Designing a minibinder for a fungal gamma-glutamylcyclotransferase

The binder covers a patch of strands, loops and a short helical stretch, rich in aromatic side chains, on a glutathione-specific gamma-glutamylcyclotransferase from Agaricomycetes. All structures and binding effects described here are computed, not measured.

Target sequence: MSPAPPPPFVVFGYGSLIFKWYFSTTVPGFLKGYVRRFAQKSHDHRGTPENPGRVVTLVHKEDWDLFSCADAFPDEDTVWGVAYTIDPEFEADDGYTMETIPIYGVVEGAEAVIIQQCYVGRKDNPSFIGSEPLPALAHRIWVSEGPSGLNKEYLYSLADAVRELSPASHDAHLFALEALVKGLDATA

Starting binder: MTEEEQKEFEKIMEERLEIVDIMVEILKENPDGPGNKEIEEIADSLLQEVLKKLAKYNPDMFIEILQ

In silico complex, binder last:
């Protein structure tokens, strides 16, 4: 007899997946023990190799505490995003490091696990730069543009989408950054 | 995979993602358009196929989709 079927393949979207390809089948929720930070250089989408932009990355909180010296919101440890369920295949496997963790939601005003397991991506690469002071980060995002468009449009799209995920959604880093970049636009 | 095979795979995945982008743009420009449900289902199915292949064959590009 065949072994039990694998669990569903649920991917947690914390960046572009939230706003670029948001379908009716995606489910809002949040992770605990992680942060979303504009701590990744973008050389080829929201910037150029000569003038890289910034995009979000998802970092385990314990790891982030090693790089958070310039972080304005060091006490944050949750990330609102979306669950995207993909029909599983048995060959999707261990050639890639993925963590399985629960996704939470707010049900009748209370926190509850809504999906038992999801996969979060983790990228170990030289484009990760850790924390930056918010004014410098805001200015970098404000000036950067790449083949995928303006870095500030990426930021605005993400902030708008995260805001709409749930009445309970929050992200102090993202919304503070949004406000700073909008301030720069207003004085330009 | 060879380096050449990986480059070709990435090109195909990028082309499929561009198709998804076009379909999503159609939905945005025509929010009450006839056939929008079918367009969304096709785009969703194509994105799922891309993500499954990236998770298996190109984890770096898979992560870029999440960013």
């Amino acid at each position: 007899m065949s072994p039990a079927p694998p669990p569903p393949f649920v991917v947690f979207g914390y960046g572009s997946l939230i706003f670029k390809w948001y379908f009716s089948t995606t489910v809002p929720g949040f992770l605990k023990g992680y942060v979303r930070r504009f701590a990744q250089k973008s050389h080829d989408h929201r910037g150029t190799p000569e003038n890289p932009g910034r995009v979000v990355t998802l970092v385990h909180k314990e790891d982030w505490d090693l790089f958070s010296c310039a972080d304005a919101f060091p006490d944050e440890d949750t990330v609102w995003g979306v669950a995207y369920t993909i029909d599983p295949e048995f060959e999707a496997d261990d050639g890639y490091t993925m963590e399985t963790i629960p996704i939470y939601g707010v049900v009748e005003g209370a926190e509850a696990v809504i999906i038992q397991q999801c996969y979060v991506g983790r990228k170990d690469n030289p484009s990760f730069i850790g924390s930056e002071p918010l004014p410098a980060l805001a200015h970098r995002i404000w000036v950067s543009e790449g083949p995928s468009g303006l870095n500030k449009e990426y930021l605005y799209s993400l902030a708008d989408a995260v805001r709409e995920l749930s009445p309970a959604s929050h992200d102090a880093h993202l919304f503070a950054l949004e406000a700073l970049v909008k301030g720069l636009d207003a004085t330009a | 995979m060879t380096e050449e095979e990986q480059k070709e795979f990435e090109k195909i995945m990028e082309e499929r993602l561009e198709i998804v982008d076009i379909m999503v743009e159609i939905l945005k420009e025509n929010p009450d358009g006839p056939g929008n449900k079918e367009i969304e289902e096709i785009a969703d199915s194509l994105l799922q196929e891309v993500l499954k292949k990236l998770a298996k064959y190109n984890p770096d590009m898979f992560i870029e989709i999440l960013q």

The binder has 67 residues and three helices. Helix 1 lies against the target's Trp21, helix 2 crosses its Phe23, Tyr84 and Ile86, and helix 3 and the tail reach its Tyr96 and Tyr14. Each step edits the working design, the best binder so far, and is judged against it.

1. The edits are I22E/A55L. Neither Ile22 in helix 1 nor Ala55 in helix 2 steadily touches the target. Can you order this variant without worrying about losing binding? Result: Yes, predicted binding improves, and it becomes the working design. Leu55 reaches the target's Phe9 and Tyr119, while Glu22 makes no steady contact. The added hydrophobic packing probably helps, though neither edit is tested alone.

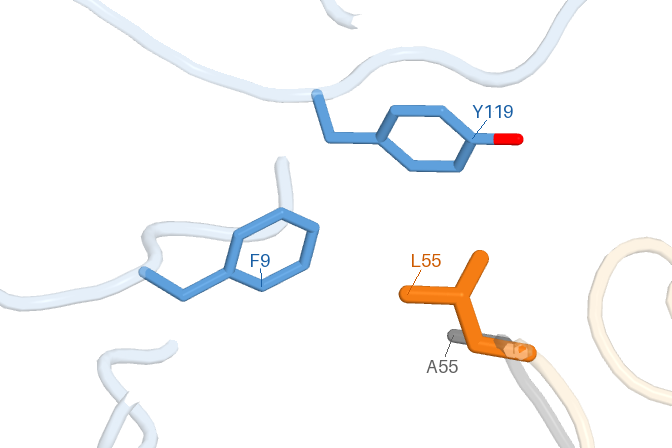
A55L beside target Phe9 and Tyr119, with the old side chain gray, the new one orange and target residues blue. The close-ups each come from a single predicted structure, whose polar contacts are dashed; the text counts only contacts that most of the models share.

2. In A43R/L66G, Ala43 rests on the target's Phe23, while Leu66 in helix 3 contacts its Val11 and Tyr14 and forms a backbone hydrogen bond with its Gly15. What happens to binding? Result: A large predicted reduction, with no reliable bound structure. Glycine removes a hydrophobic side chain and arginine may crowd Phe23, so either could be responsible.

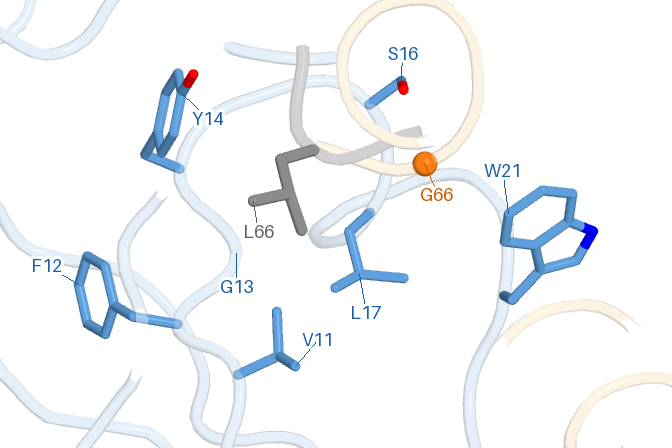
L66G near target Val11, Tyr14 and Trp21.

3. L51M/I63F replaces Leu51, which lies on the target's Tyr84, and Ile63, which touches its Gly121. Would this bind better or worse? Result: Neither; the prediction is about the same, so the working design stays. Met51 adds contacts with the target's Leu17 and Ile86, and Phe63 with its Tyr96 and Met98. Packing lost elsewhere, against target Trp21 and Tyr119, may cancel these gains.

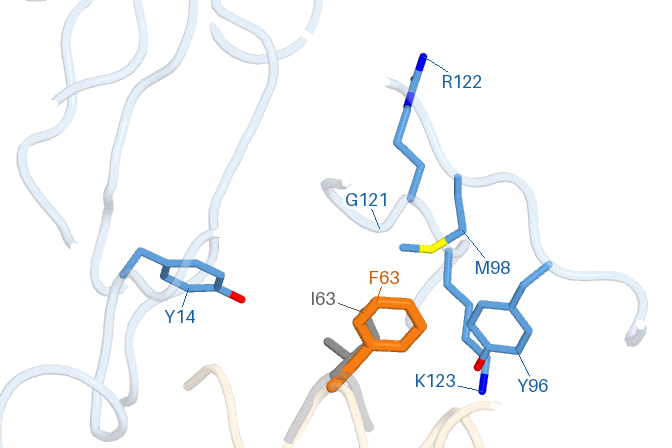
I63F near target Tyr96, Met98 and Gly121.

4. In L55A/Q67I, Leu55 contacts the target's Phe9 and Tyr119. Terminal Gln67 touches target Tyr14 and hydrogen-bonds to Gln40 and, through its backbone, to Ser16 and Tyr154. Does the variant hold on more tightly? Result: Seemingly not; its modelled grip loosens, and it is dropped. Ala55 touches only target Phe90. Ile67 keeps the backbone bonds but trades Tyr14 and Gln40 for Val55, and a salt bridge to target Lys20 disappears. Losing leucine's reach plausibly contributes, consistent with step 1.

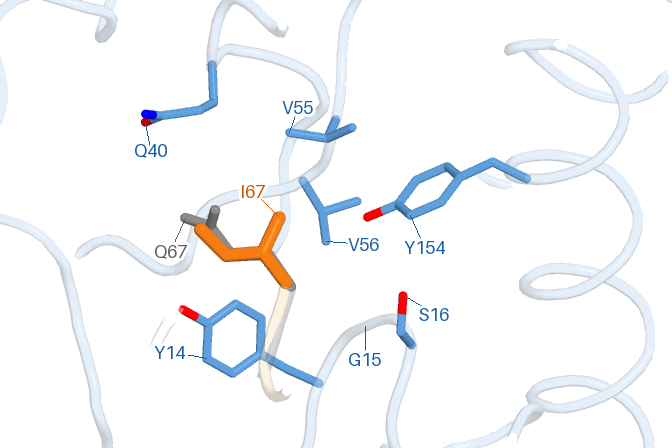
Q67I near target Tyr14, Ser16, Gln40 and Val55.

5. L55Y/K56R changes that same leucine and neighbouring Lys56, which touches the target's Asp93. Is it safe to order? Result: Yes, binding is expected to hold steady, though the edits are not kept. Tyr55 lies against the target's Phe9, Phe90 and Tyr96, and Arg56 hydrogen-bonds to its Glu91 backbone and to Tyr96. This aromatic patch apparently accepts more than one large side chain.

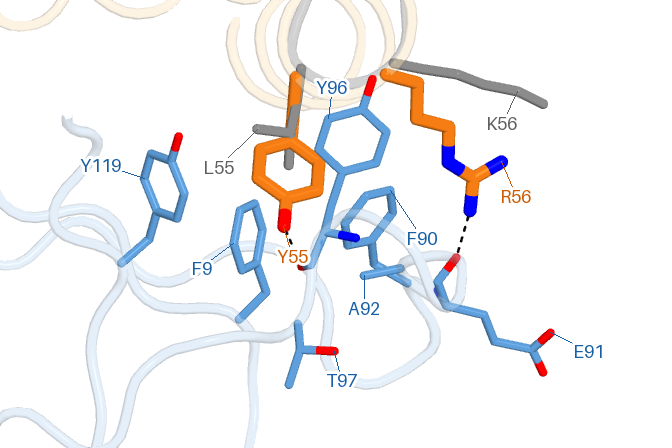
L55Y/K56R near target Phe9, Phe90, Glu91 and Tyr96.

6. P59E/L66R alters helix 3, where Pro59 sits on the target's Tyr96 and Leu66 on its Val11 and Tyr14. What is the binding outcome? Result: A steep predicted drop, with no dependable placement on the target. Arginine may put a charge where nonpolar packing is needed, but this pair cannot separate its effect from glutamate's.

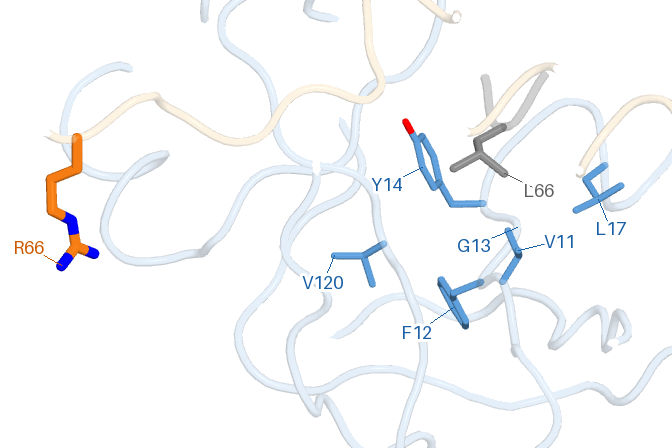
L66R overlaid on the earlier design's pose, near target Val11 and Tyr14.

7. L51F/L66N replaces the leucines touching target Tyr84 and target Val11 and Tyr14, respectively. Better or worse than the working design? Result: Far worse in the prediction, which yields no trustworthy complex. Asparagine is close to leucine in size but polar, suggesting that bulk alone is insufficient at position 66. The rigid Phe51 ring could also interfere.

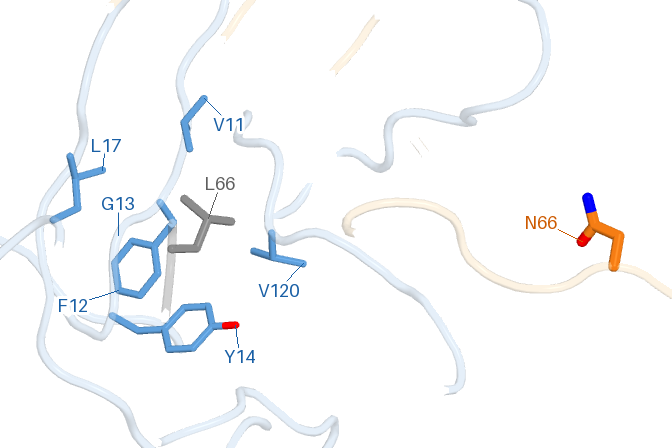
L66N overlaid on the earlier design's pose, near target Val11 and Tyr14.

8. I63Y/L66E changes Ile63, beside the target's Gly121, and again Leu66, against its Val11 and Tyr14. Does the grip tighten? Result: Seemingly not; predicted binding falls sharply, and the binder's position is uncertain. A ring at position 63 is tolerated in step 3, so suspicion falls on burying glutamate's charge. Still, every Leu66 replacement comes with a second edit.

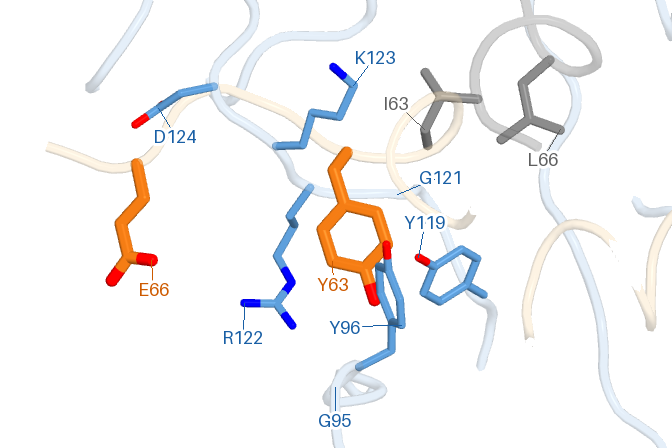
I63Y/L66E overlaid on the earlier design's pose, near target Tyr96, Gly121 and Lys123.

9. In D32N/P59E, loop residue Asp32 has no steady target contact, and Pro59 rests on the target's Tyr96. Can you order it without fear of losing binding? Result: Yes, computed binding improves, and both edits carry forward. Glu59 keeps the Tyr96 contact and hydrogen-bonds to target Tyr119, while Asn32 stays clear of the interface. The new bond is a plausible cause, and arginine now looks the likelier problem in step 6.

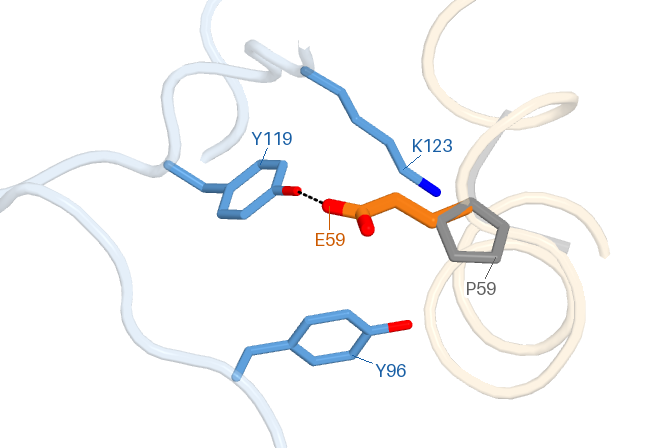
P59E near target Tyr96, Tyr119 and Lys123.

10. K28R/Q48N replaces Lys28, which grazes the target's Phe19, and Gln48, which contacts its Tyr84 and Ile86 and hydrogen-bonds to its Asp87 backbone. How does binding respond? Result: No meaningful predicted shift, so the working design stands. Arg28 bonds to the backbone of target Phe19 and Lys20, and Asn48 retains the Asp87 bond while adding others to Tyr84 and Thr85. Exposed hydrogen bonds may gain little because they replace bonds to water.

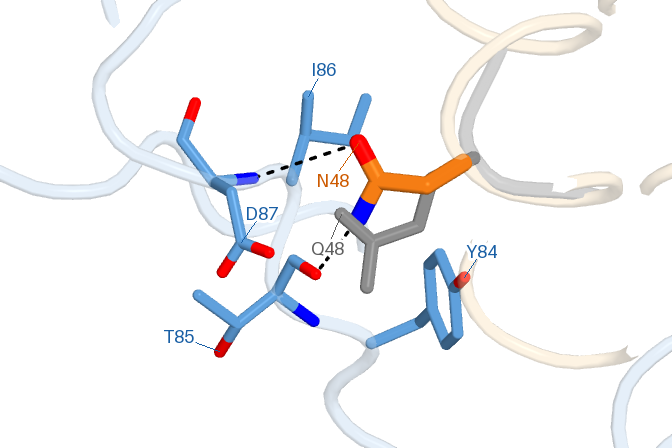
Q48N near target Tyr84, Thr85, Ile86 and Asp87.

11. In Q6M/F62L, Gln6 in helix 1 has no steady target contact, while Phe62 in helix 3 lies against the target's Val11 and Tyr119. Would this bind better or worse? Result: Better, as modelled, and it becomes the working design. Met6 makes no steady contact, and Leu62 keeps only Tyr119. Binder Glu59 now also presses against Tyr119, and binder Ile65 gains a backbone bond to target Ser16. The smaller leucine may let helix 3 settle, though the contacts do not establish this.

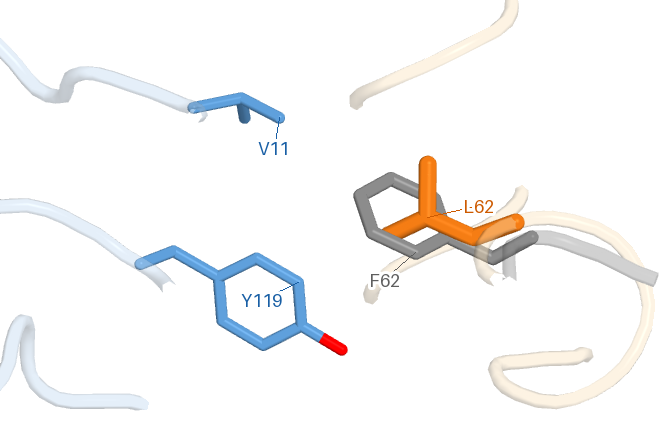
F62L near target Val11 and Tyr119.

12. In D21E/L47G, the binder's Asp21 touches and hydrogen-bonds to the target's Trp21, and Leu47 contacts both that ring and target Tyr84. Does the variant hold more tightly? Result: Seemingly not; the predicted loss is large, with no credible docked structure. Glycine probably leaves a gap between the rings and weakens helix 2, while the longer glutamate may misplace the hydrogen bond.

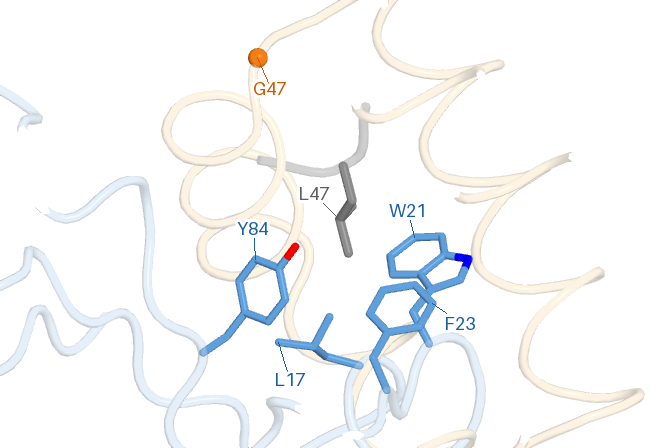
L47G overlaid on the earlier design's pose, near target Trp21, Phe23 and Tyr84.

13. D21M/Q48F replaces Asp21, bonded to the target's Trp21, and Gln48, which lies along its Tyr84, Ile86 and Asp87. Is ordering this one safe? Result: No, binding is expected to drop greatly. Met21 still touches the tryptophan but loses the hydrogen bond, Phe48 only brushes target Ile86, and binder Asp44 loses its hold on target Tyr84. Nonpolar bulk seems a poor substitute for these polar links.

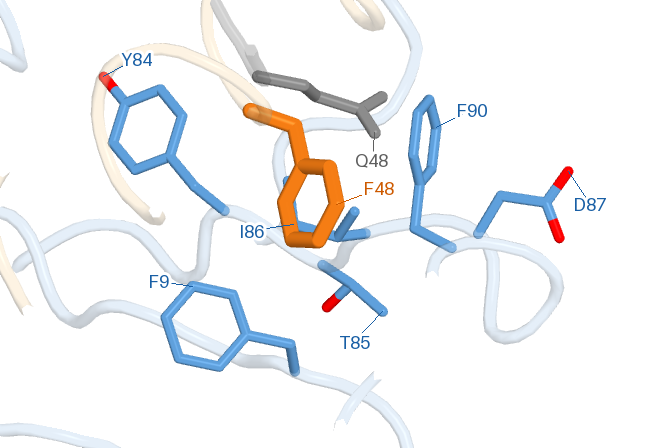
Q48F near target Tyr84, Ile86 and Asp87.

14. E40T/Q48W changes Gln48 again, along with Glu40 in helix 2, which rests on the target's Phe23 and hydrogen-bonds to its Ser24. What is the outcome? Result: A large computed reduction. Thr40 scarcely reaches Phe23 and loses the Ser24 bonds, while Trp48 touches target Ile86 and Asp87 without hydrogen bonding. Both positions give up polar links, which likely explains the decline.

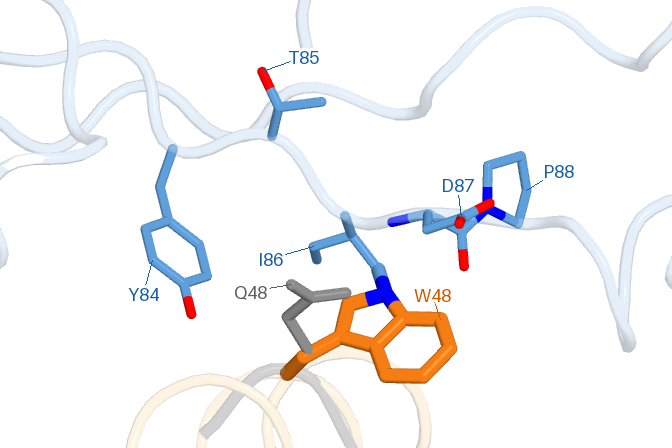
Q48W near target Tyr84, Ile86 and Asp87.

15. In D44L/I63L, Asp44 touches the target's Phe23 and Tyr84 and hydrogen-bonds to its Thr25 and Tyr84, while Ile63 contacts its Gly121 and Lys123. Better or worse? Result: Predicted to be much worse, with no well-defined complex. Leucine's side chain cannot make aspartate's hydrogen bonds, so D44L is the likelier cause than the conservative I63L.

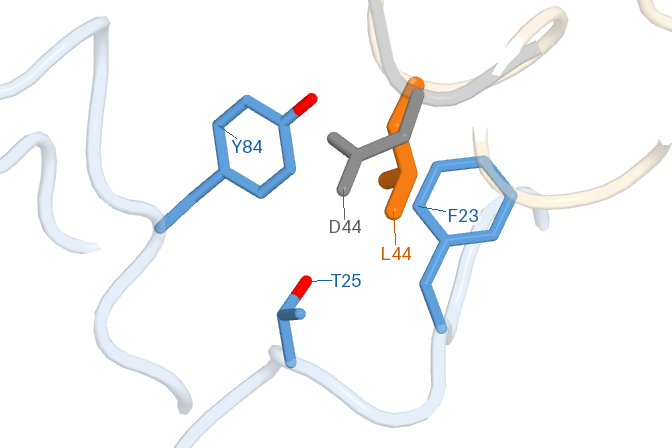
D44L overlaid on the earlier design's pose, near target Phe23, Thr25 and Tyr84.

16. E40K/L62F replaces Glu40, bonded to the target's Ser24, and Leu62, against its Tyr119. Does the hold strengthen? Result: Seemingly not; the modelled grip loosens greatly. Phe62 regains target Val11, but Lys40 keeps only the Phe23 contact, and binder Asp44 loses its bond to target Thr25 and one to Tyr84. Earlier working designs tolerate Phe62, so the disrupted polar network probably accounts for much of the loss.

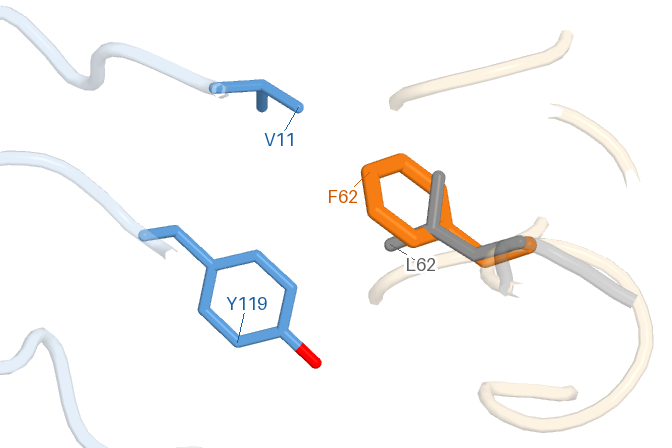
L62F near target Val11 and Tyr119.

The best design comes from step 11 and carries Q6M/I22E/D32N/A55L/P59E/F62L. It is predicted to bind far better than the starting binder, with a confidently modelled interface.

Final binder: MTEEEMKEFEKIMEERLEIVDEMVEILKENPNGPGNKEIEEIADSLLQEVLKKLLKYNEDMLIEILQ

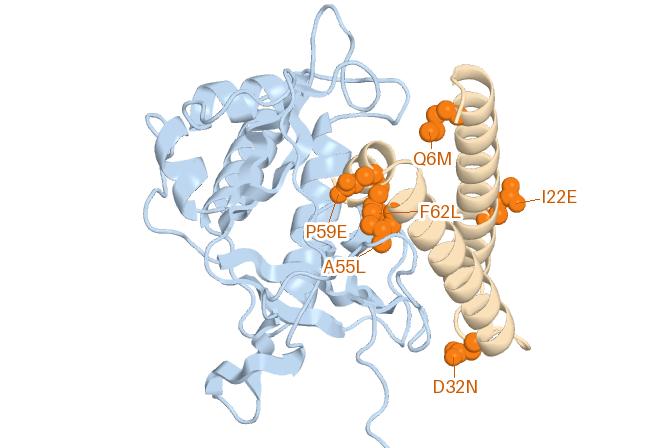
The final complex, with the target pale blue, the binder pale orange and side chains that differ from the start as orange spheres.

What does this target want? Because the edits come in pairs, each preference is an inference. The predictions favor hydrophobic anchors: binder Leu66 against target Val11 and Tyr14, Leu47 between Trp21 and Tyr84, and a large residue such as leucine at position 55 beside Phe9. At target Tyr119, they favor glutamate at binder position 59 and leucine at 62.

They also favor keeping the binder's polar links: Asp21 to target Trp21, Glu40 to Ser24, Asp44 to Thr25 and Tyr84, and an amide at position 48 to the Asp87 backbone. They argue against glycine at 47 or 66, polar or charged residues at 66, aromatic rings at 48, and replacing the acids at 21, 40 and 44.